The target is a bacterial AB hydrolase-1 domain-containing protein. The site is a helical patch of its surface, rich in aromatic and aliphatic side chains, and the binder is a 66-residue miniprotein that meets it with two helices.

Target sequence: MKILVNGIELFYEISGQGRPLILVHGNGEDHHIFDALVAKLKNHYTCYCVDSRGHGLSSSVAVYSYQSMAEDIIEFIKSLKLSEVAYYGFSDGGIVGLLVASQSKLIKYLMISGANADPDGLKNWAYYLMKIQYYLKKDVKIKMMLEQPHINEYQLAKITAKTLILVGSDDMIKESHTLYLAHNISGSQLMILPNENHSSYIINSAKLAPIILAFLKVA

Starting binder: MKTIIRVTLKSPDVPPEDLAIVAILIAVFLNIAENATEEERRATEEFVKEIASDLGVEVEFVYEDD

Predicted starting complex, target first:
């Protein structure tokens, strides 16, 4: 299905019934990364799997920012008149979730994996590997990750959504930065998943299903 | 022409994962330089030196005639 938001066509797939759960993928991905997860969650929630601008079946643009992606999600929620929204974001989708939740009260439950508030929150190997990738390919989506976001503690403090922060023990996010997120989002819960990397419990995996269901108290 | 790449650690505490990135940088340079113009080679040298320096490693490129 497609919806016009902010002058672009945003593609989304809808499955199941119940309260709305929005799922947003990471950099260079599309809604299909969640297929295994949605197979478990659709029995409890109406799952909205969104392709971010420039990804999957959504419109491409010349310049990318997490802010414009967040504005897309805000207008998506408003245009569909969704209420009591749960949001799950992976990587870039987690950053988008932080921005949506810091700038509005549209999200009641926020769940994020492998998200950062600043590029300085990335481990050195991850940041400089992306710099090498950008040098070789000049991919504007990689450029976005190198230069954005800059979400300060005052913006994080505006988040009133009930928040779950997920990170793998072998993730690309500095542990100190994950603690910084948890400290500045009031009442947030932090879960560090042992022996998981950035994507291993998310892409084509249903491992998140019991975690999401427990956090949302649907089990 | 022979290329000599000198690698100097600024301290003994450079993490192994950061050294692995420097090794990748050098491999990228060698791949690009094989068919590069002088301008492209110099630009890639500066990129390698900049990133290596941020990781606590000095890289020098020295060229000798065969």
């Amino acid at each position: 299905m497609k919806i016009l938001v902010n002058g672009i066509e945003l593609f989304y797939e809808i499955s199941g019934q119940g309260r709305p759960l929005i799922l947003v993928h990471g950099n260079g991905e599309d809604h299909h990364i969640f297929d295994a997860l949605v197979a478990k969650l659709k029995n409890h929630y109406t799952c909205y799997c969104v392709d971010s601008r420039g990804h999957g079946l959504s419109s491409s643009v010349a310049v990318y920012s997490y802010q414009s992606m967040a504005e897309d999600i805000i207008e998506f929620i408003k245009s569909l008149k969704l209420s009591e929204v749960a949001y799950y974001g992976f990587s870039d989708g987690g950053i988008v979730g932080l921005l949506v939740a810091s700038q509005s009260k549209l999200i009641k439950y926020l769940m994020i994996s492998g998200a950062n508030a600043d590029p300085d929150g990335l481990k050195n190997w991850a940041y400089y590997l992306m710099k090498i990738q950008y040098y070789l390919k000049k991919d504007v989506k990689i450029k976005m990750m190198l230069e954005q976001p800059h979400i300060n503690e005052y913006q994080l403090a505006k988040i009133t959504a009930k928040t779950l922060i997920l990170v793998g023990s072998d993730d690309m996010i500095k542990e100190s930065h994950t603690l910084y997120l948890a400290h500045n989002i009031s009442g947030s819960q932090l879960m560090i998943l042992p022996n998981e990397n950035h994507s291993s419990y998310i892409i084509n995996s249903a491992k998140l299903a019991p975690i999401i269901l427990a956090f949302l108290k649907v089990a | 022409m022979k290329t000599i790449i000198r690698v100097t650690l600024k301290s003994p505490d450079v993490p192994p994962e950061d050294l692995a990135i420097v090794a990748i940088l050098i491999a990228v340079f060698l791949n690009i330089a094989e068919n590069a113009t002088e301008e492209e080679r110099r630009a890639t040298e500066e990129f390698v030196k900049e990133i290596a320096s941020d990781l606590g490693v000095e890289v020098e490129f020295v060229y000798e005639d065969d």

All structures here are computed, and whether a change helps or hurts binding is a prediction that no measurement has confirmed.

On the binder's first helix, Glu17 and Ile21 rest against target Trp125, Asp18 hydrogen-bonds to Asn124, Leu25 meets Ile132 and Val28 meets Leu136. On its second, Thr44 hydrogen-bonds to target Tyr135, Phe47 covers Ile132 and Tyr135, and Ile51, Asp54 and Leu55 gather around Tyr128. Residues numbered above 100 always belong to the target. Each design mutates the running best, initially the starting binder, and is compared with it.

## Positions 47 and 54

What does Phe47Ile + Asp54Tyr do to the second helix? It is predicted to be very damaging, and no reliable complex emerges. Isoleucine lacks the ring that lay against target Ile132 and Tyr135, while tyrosine replaces the carboxylate bonded to Tyr128. Either loss could be responsible.

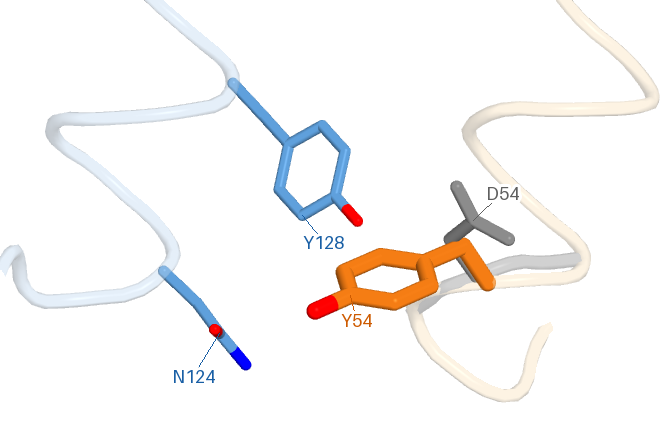
Asp54Tyr overlaid on the earlier pose near target Asn124 and Tyr128, with the old side chain gray, the new one orange and target residues blue. Here and below, any dashes link polar atoms that lie close in one sampled model; a bond that most other predictions lack is treated as absent in the text.

## Positions 24 and 47

How does Ile24Val + Phe47Ile fare? It ranks far worse, with no convincing placement on the target. Ile24, on the first helix, only grazed target Ile132, so suspicion falls on removing the Phe47 ring, the change shared with the previous design.

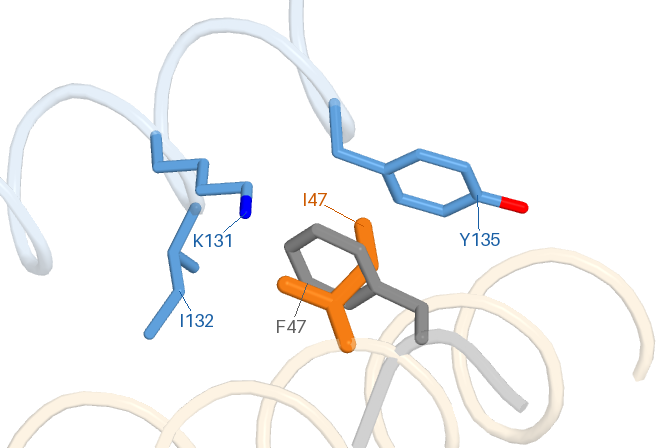
Phe47Ile beside target Lys131, Ile132 and Tyr135.

## Moving a charge

What if Glu40Leu + Phe47Asp shifts a negative charge along the second helix? This is predicted to impair binding severely, leaving the pose uncertain. Glu40 had no lasting target contact. Asp47, however, would bring a carboxylate up to target Ile132 and Tyr135, where shedding its water is probably costly.

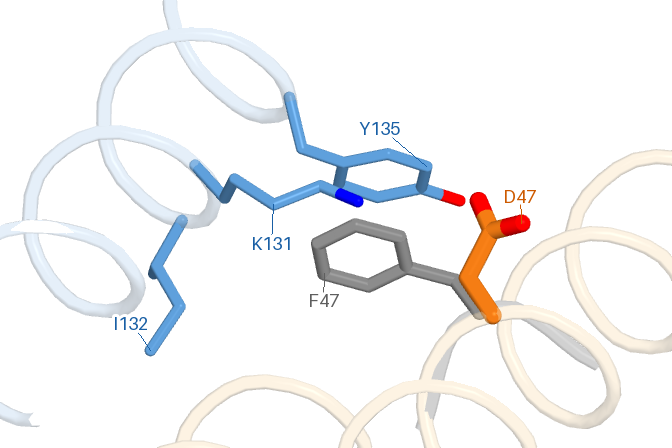
Phe47Asp overlaid on the earlier pose, with target Lys131, Ile132 and Tyr135.

## Redistributing bulk

Does Leu25Ser + Val28Trp suit the first helix? The pair is predicted to be harmful, and the binder cannot be placed reliably. A small polar residue replaces the leucine against target Ile132, and a large indole replaces the valine against Leu136. Tryptophan may crowd the interface, but the two effects cannot be separated.

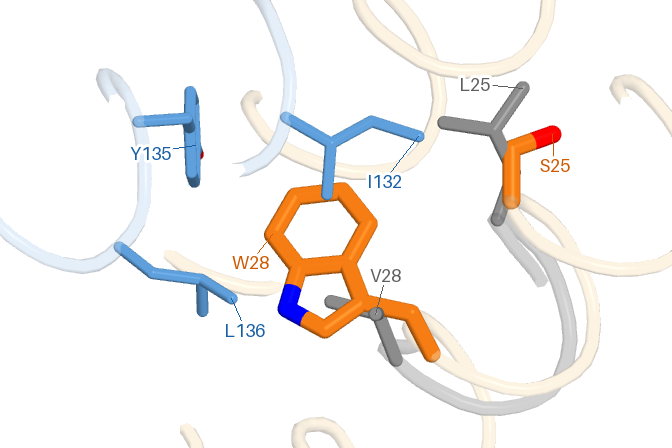
Leu25Ser + Val28Trp near target Ile132, Tyr135 and Leu136.

## Two glycines

What comes of Ala23Gly + Leu25Gly in the same helix? It is predicted to improve binding greatly and becomes the running best. Position 23 has no steady contact before or after, and Gly25 only brushes target Ile132, where leucine used to pack. Elsewhere, binder Ile21 gains contact with Tyr128, while Asp18 loses its hydrogen bond to Asn124.

Glycine usually destabilizes a helix, but removing bulk may let this one settle more comfortably against the target. If so, any similar benefit from the earlier serine was perhaps masked by its tryptophan partner. Neither glycine is tested alone.

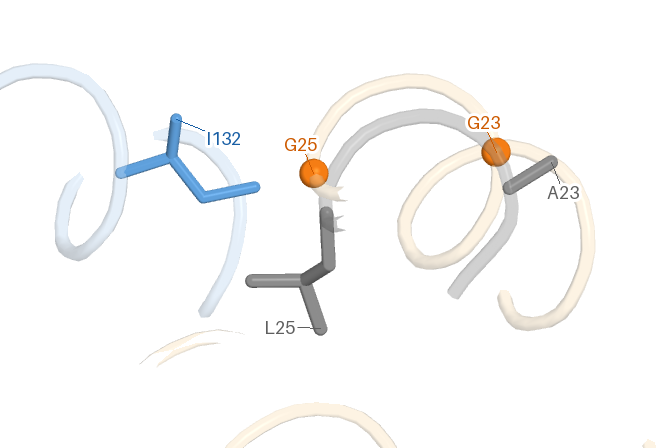
Ala23Gly + Leu25Gly with target Ile132.

## Trading valine and isoleucine

Does Val14Ile + Ile21Val make a difference? It ranks better, and both mutations carry forward. Loop position 14 still has no regular target partner. Val21 keeps isoleucine's contacts with target Trp125, Tyr128 and Leu129, and binder Ile24 now reaches Leu129. The shorter side chain may allow a closer fit, though the loop mutation could also contribute.

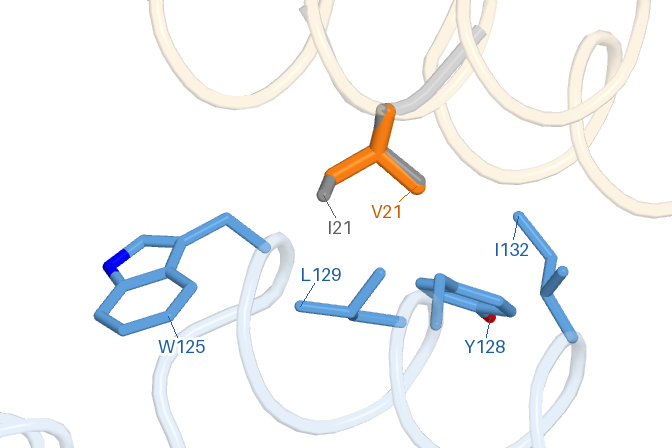
Ile21Val among target Trp125, Tyr128, Leu129 and Ile132.

## Positions 17 and 24

How does the first helix respond to Glu17Val + Ile24Pro? The combination is predicted to be highly damaging and gives no dependable pose. Glu17 lay against target Trp125, and Ile24 against Leu129 and Ile132. Proline cannot donate a backbone hydrogen bond, so it may distort the helix presenting both positions.

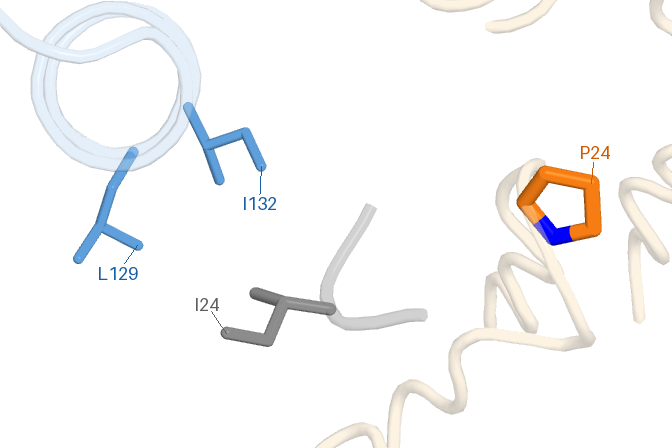
Ile24Pro overlaid on the earlier pose beside target Leu129 and Ile132.

## Moving a ring

Can Phe47Leu + Ile51Phe relocate the second helix's aromatic ring by one turn? The design ranks far worse, with its placement unresolved. Phe47 spanned target Lys131, Ile132 and Tyr135, while Ile51 met Tyr128 and Lys131. Both replacements remain hydrophobic, suggesting that shape matters here as well as greasiness.

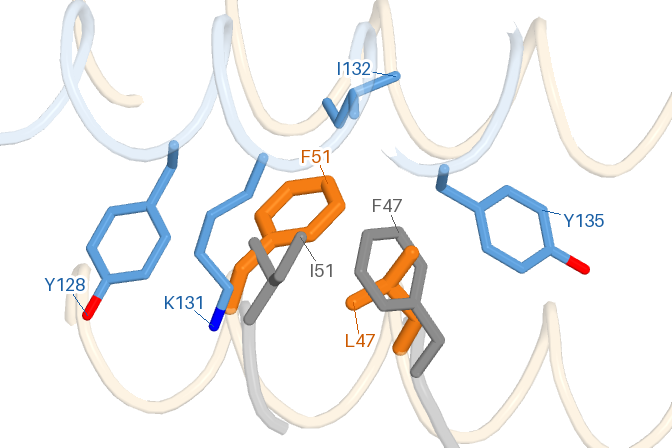
Phe47Leu + Ile51Phe with target Tyr128, Lys131, Ile132 and Tyr135.

## Two tyrosines

What happens when Glu17Tyr + Leu55Tyr adds rings opposite the target's own? Binding is predicted to be sharply impaired, and no trustworthy complex results. Glu17 leaned on target Trp125, and Leu55 on Asn124 and Tyr128. Aromatic rings need room and the right angle to pair, which these positions may not offer.

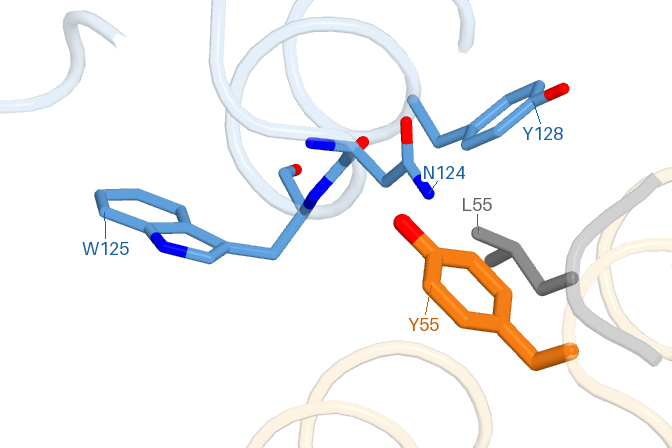
Leu55Tyr near target Asn124, Trp125 and Tyr128.

## Positions 17 and 47

Where does Glu17Lys + Phe47Ile land? It ranks far worse and lacks a credible pose. Lysine reverses the charge beside target Trp125, and isoleucine removes the ring from Lys131, Ile132 and Tyr135. Phe47Ile has now fared badly with three different partners, which points toward a need for phenylalanine's broad, flat face.

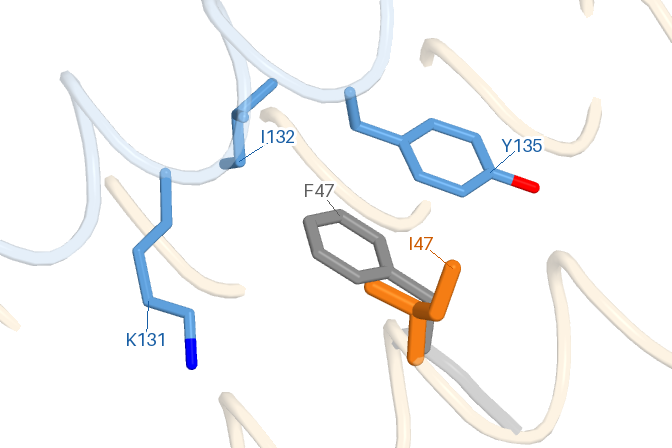
Phe47Ile overlaid on the earlier pose near target Lys131, Ile132 and Tyr135.

## Positions 24 and 32

What is the effect of Ile24Val + Ile32Gln on the first helix? It is predicted to be harmless but no gain, so the running best stands. Val24 keeps target Ile132 and lets go of Leu129, while Gln32 skims Tyr135 and Leu136 as isoleucine did. This tolerance further implicates Phe47Ile in its earlier pairing with Ile24Val.

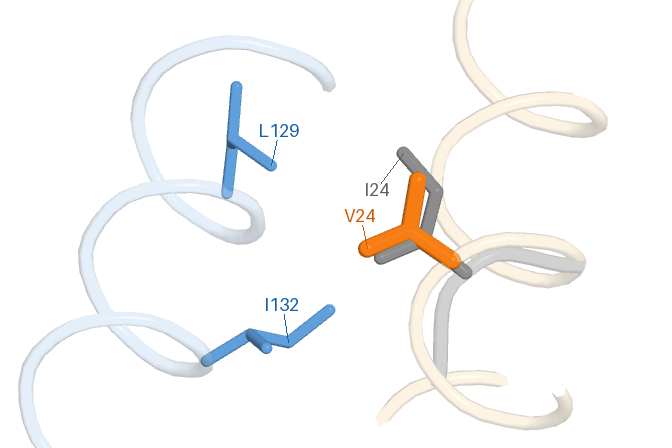
Ile24Val beside target Leu129 and Ile132.

## A strand and a loop

Does Ile4Thr + Ala36Gly change anything? It is predicted to be advantageous and becomes the running best. Neither position 4, in the first strand, nor position 36, in a loop, touches the target consistently before or after. The contacts do not explain this gain.

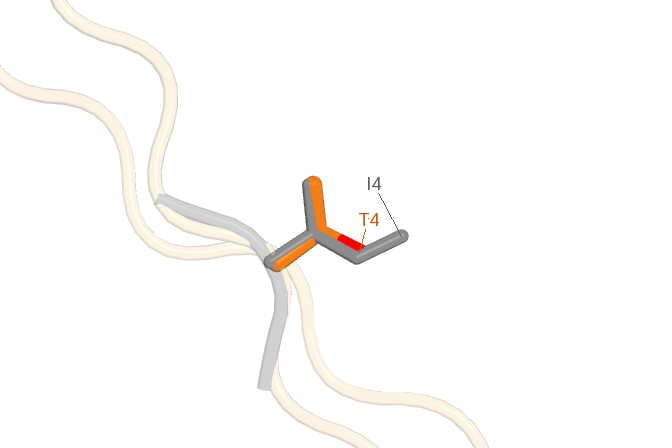
Ile4Thr, with no target residue close enough to draw.

## Positions 51 and 54

How does Ile51Val + Asp54Leu compare? It ranks worse. Val51 still meets target Tyr128 but no longer reaches Ile132. Leu54 also stays against Tyr128, but cannot make aspartate's hydrogen bond to it. The second helix thus gives up both nonpolar reach and a polar link, and either could account for the decline.

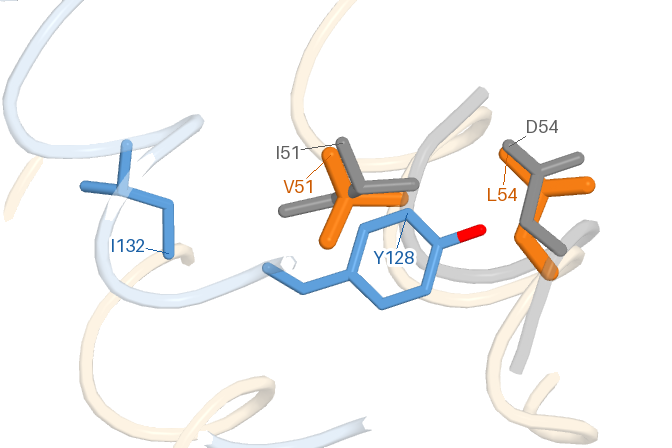
Ile51Val + Asp54Leu with target Tyr128 and Ile132.

## Positions 28 and 51

What about Val28Ala + Ile51Met, one mutation on each helix? Together they are predicted to be harmful. Ala28 still touches target Leu136, Met51 retains Tyr128 and Ile132, and binder Asp18 even regains its hydrogen bond to Asn124. The contacts offer no clear cause, though alanine's smaller surface or methionine's flexibility might cost something.

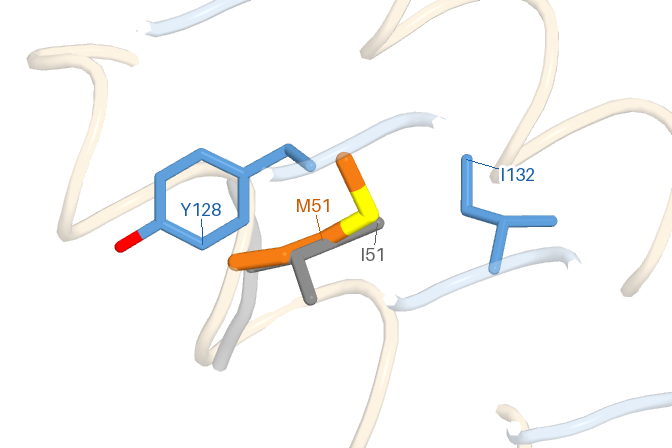
Ile51Met beside target Tyr128 and Ile132.

## Positions 18 and 55

Is Asp18Thr + Leu55Phe a useful exchange? It is predicted to be very harmful, leaving no well-defined pose. Asp18 was hydrogen-bonded to the backbone of target Trp125, a link that neutral threonine may not reproduce. Phenylalanine also adds bulk where Leu55 fitted against Asn124 and Tyr128.

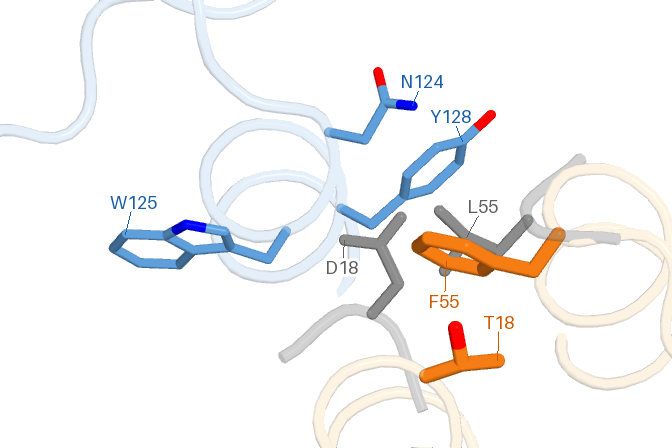
Asp18Thr + Leu55Phe near target Asn124, Trp125 and Tyr128.

## Positions 21 and 54

What follows from Val21Lys + Asp54Leu? The design ranks far worse and has no reliable bound arrangement. Val21 nestled among target Trp125, Tyr128 and Leu129, probably a poor home for a long, charged lysine. Leucine again removes the group through which position 54 hydrogen-bonds to Tyr128.

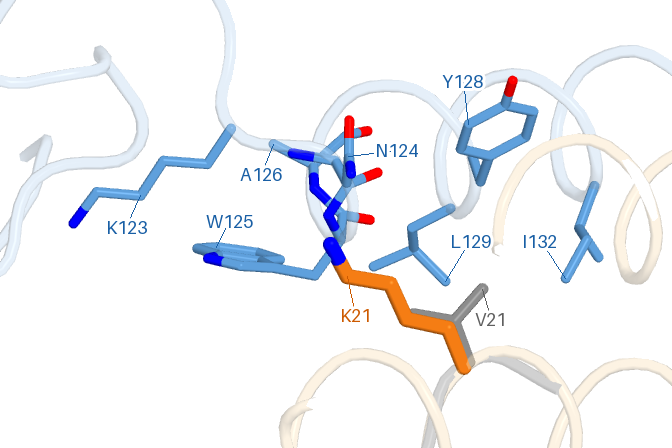
Val21Lys overlaid on the earlier pose, with target residues including Trp125, Tyr128 and Leu129.

## Positions 17 and 43

How much does Glu17Asp + Ala43Ser matter? It is predicted to be tolerated, ranking about level, and is not carried forward. Asp17 preserves both the negative charge and the contact with target Trp125. On the second helix, Ser43 only grazes Tyr135, just as alanine did.

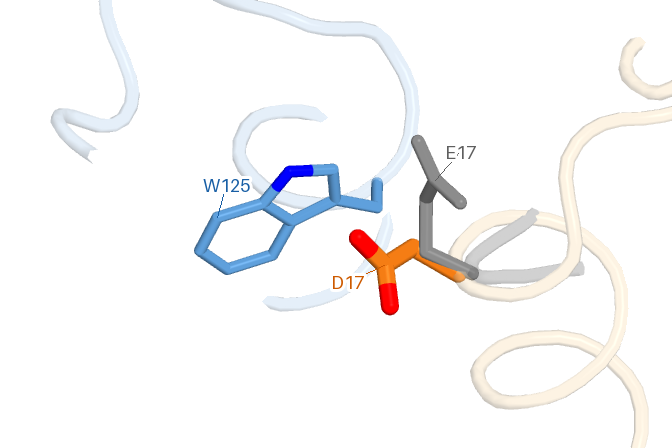
Glu17Asp beside target Trp125.

## Positions 44 and 55

Does Thr44Ser + Leu55Phe suit the second helix? It is predicted to impair binding heavily. Ser44 keeps the packing and backbone hydrogen bond with target Tyr135 but loses threonine's side-chain bond. Phe55 still meets Asn124 and Tyr128, while binder Asp18 loses its bond to the Trp125 backbone. A ring at 55 may disturb that end of the interface, which would fit the other aromatic substitutions there, although none is tested alone.

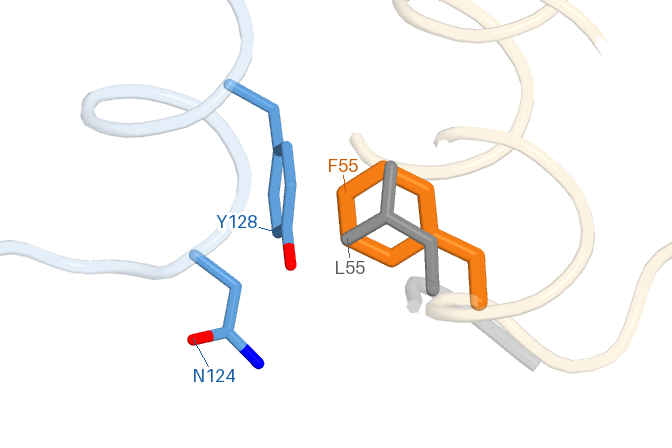
Leu55Phe with target Asn124 and Tyr128.

## What the target wants

The best design overall carries Ile4Thr + Val14Ile + Ile21Val + Ala23Gly + Leu25Gly + Ala36Gly. It ranks far better than the start, and its interface is modelled with confidence.

Final binder: MKTTIRVTLKSPDIPPEDLAVVGIGIAVFLNIAENGTEEERRATEEFVKEIASDLGVEVEFVYEDD

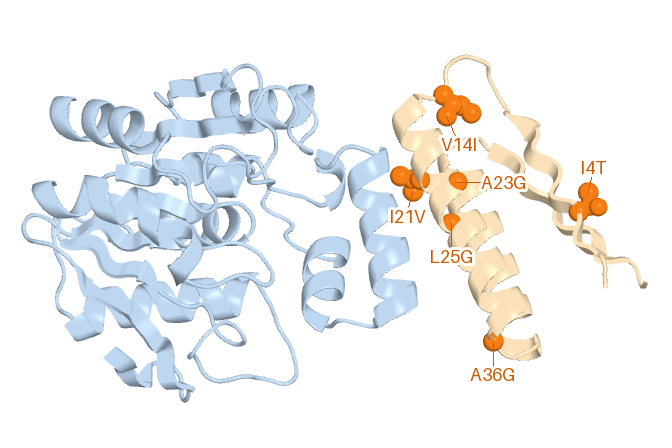
The whole final complex, with the target pale blue, the binder pale orange and side chains that differ from the start as orange spheres.

On the binder's first helix, the predictions favor compact side chains: valine at 21 among target Trp125, Tyr128 and Leu129, isoleucine or valine at 24 against Ile132, and valine at 28 against Leu136, along with the glycine pair at 23 and 25. Either acidic residue serves at 17 beside Trp125, whose backbone hydrogen-bonds to binder Asp18.

On the second helix, they favor keeping Phe47 across target Lys131, Ile132 and Tyr135, Ile51 between Tyr128 and Ile132, and Leu55 against Asn124 and Tyr128. Binder Thr44 and Asp54 flank this hydrophobic stretch with hydrogen bonds to Tyr135 and Tyr128, respectively.

Because the mutations come in pairs, individual preferences remain inferences. With that limit, the predictions argue against replacing Phe47, adding rings at 28, 51 or 55, placing lysine at 21 or proline at 24, and giving up the hydrogen bonds to the target's tyrosines.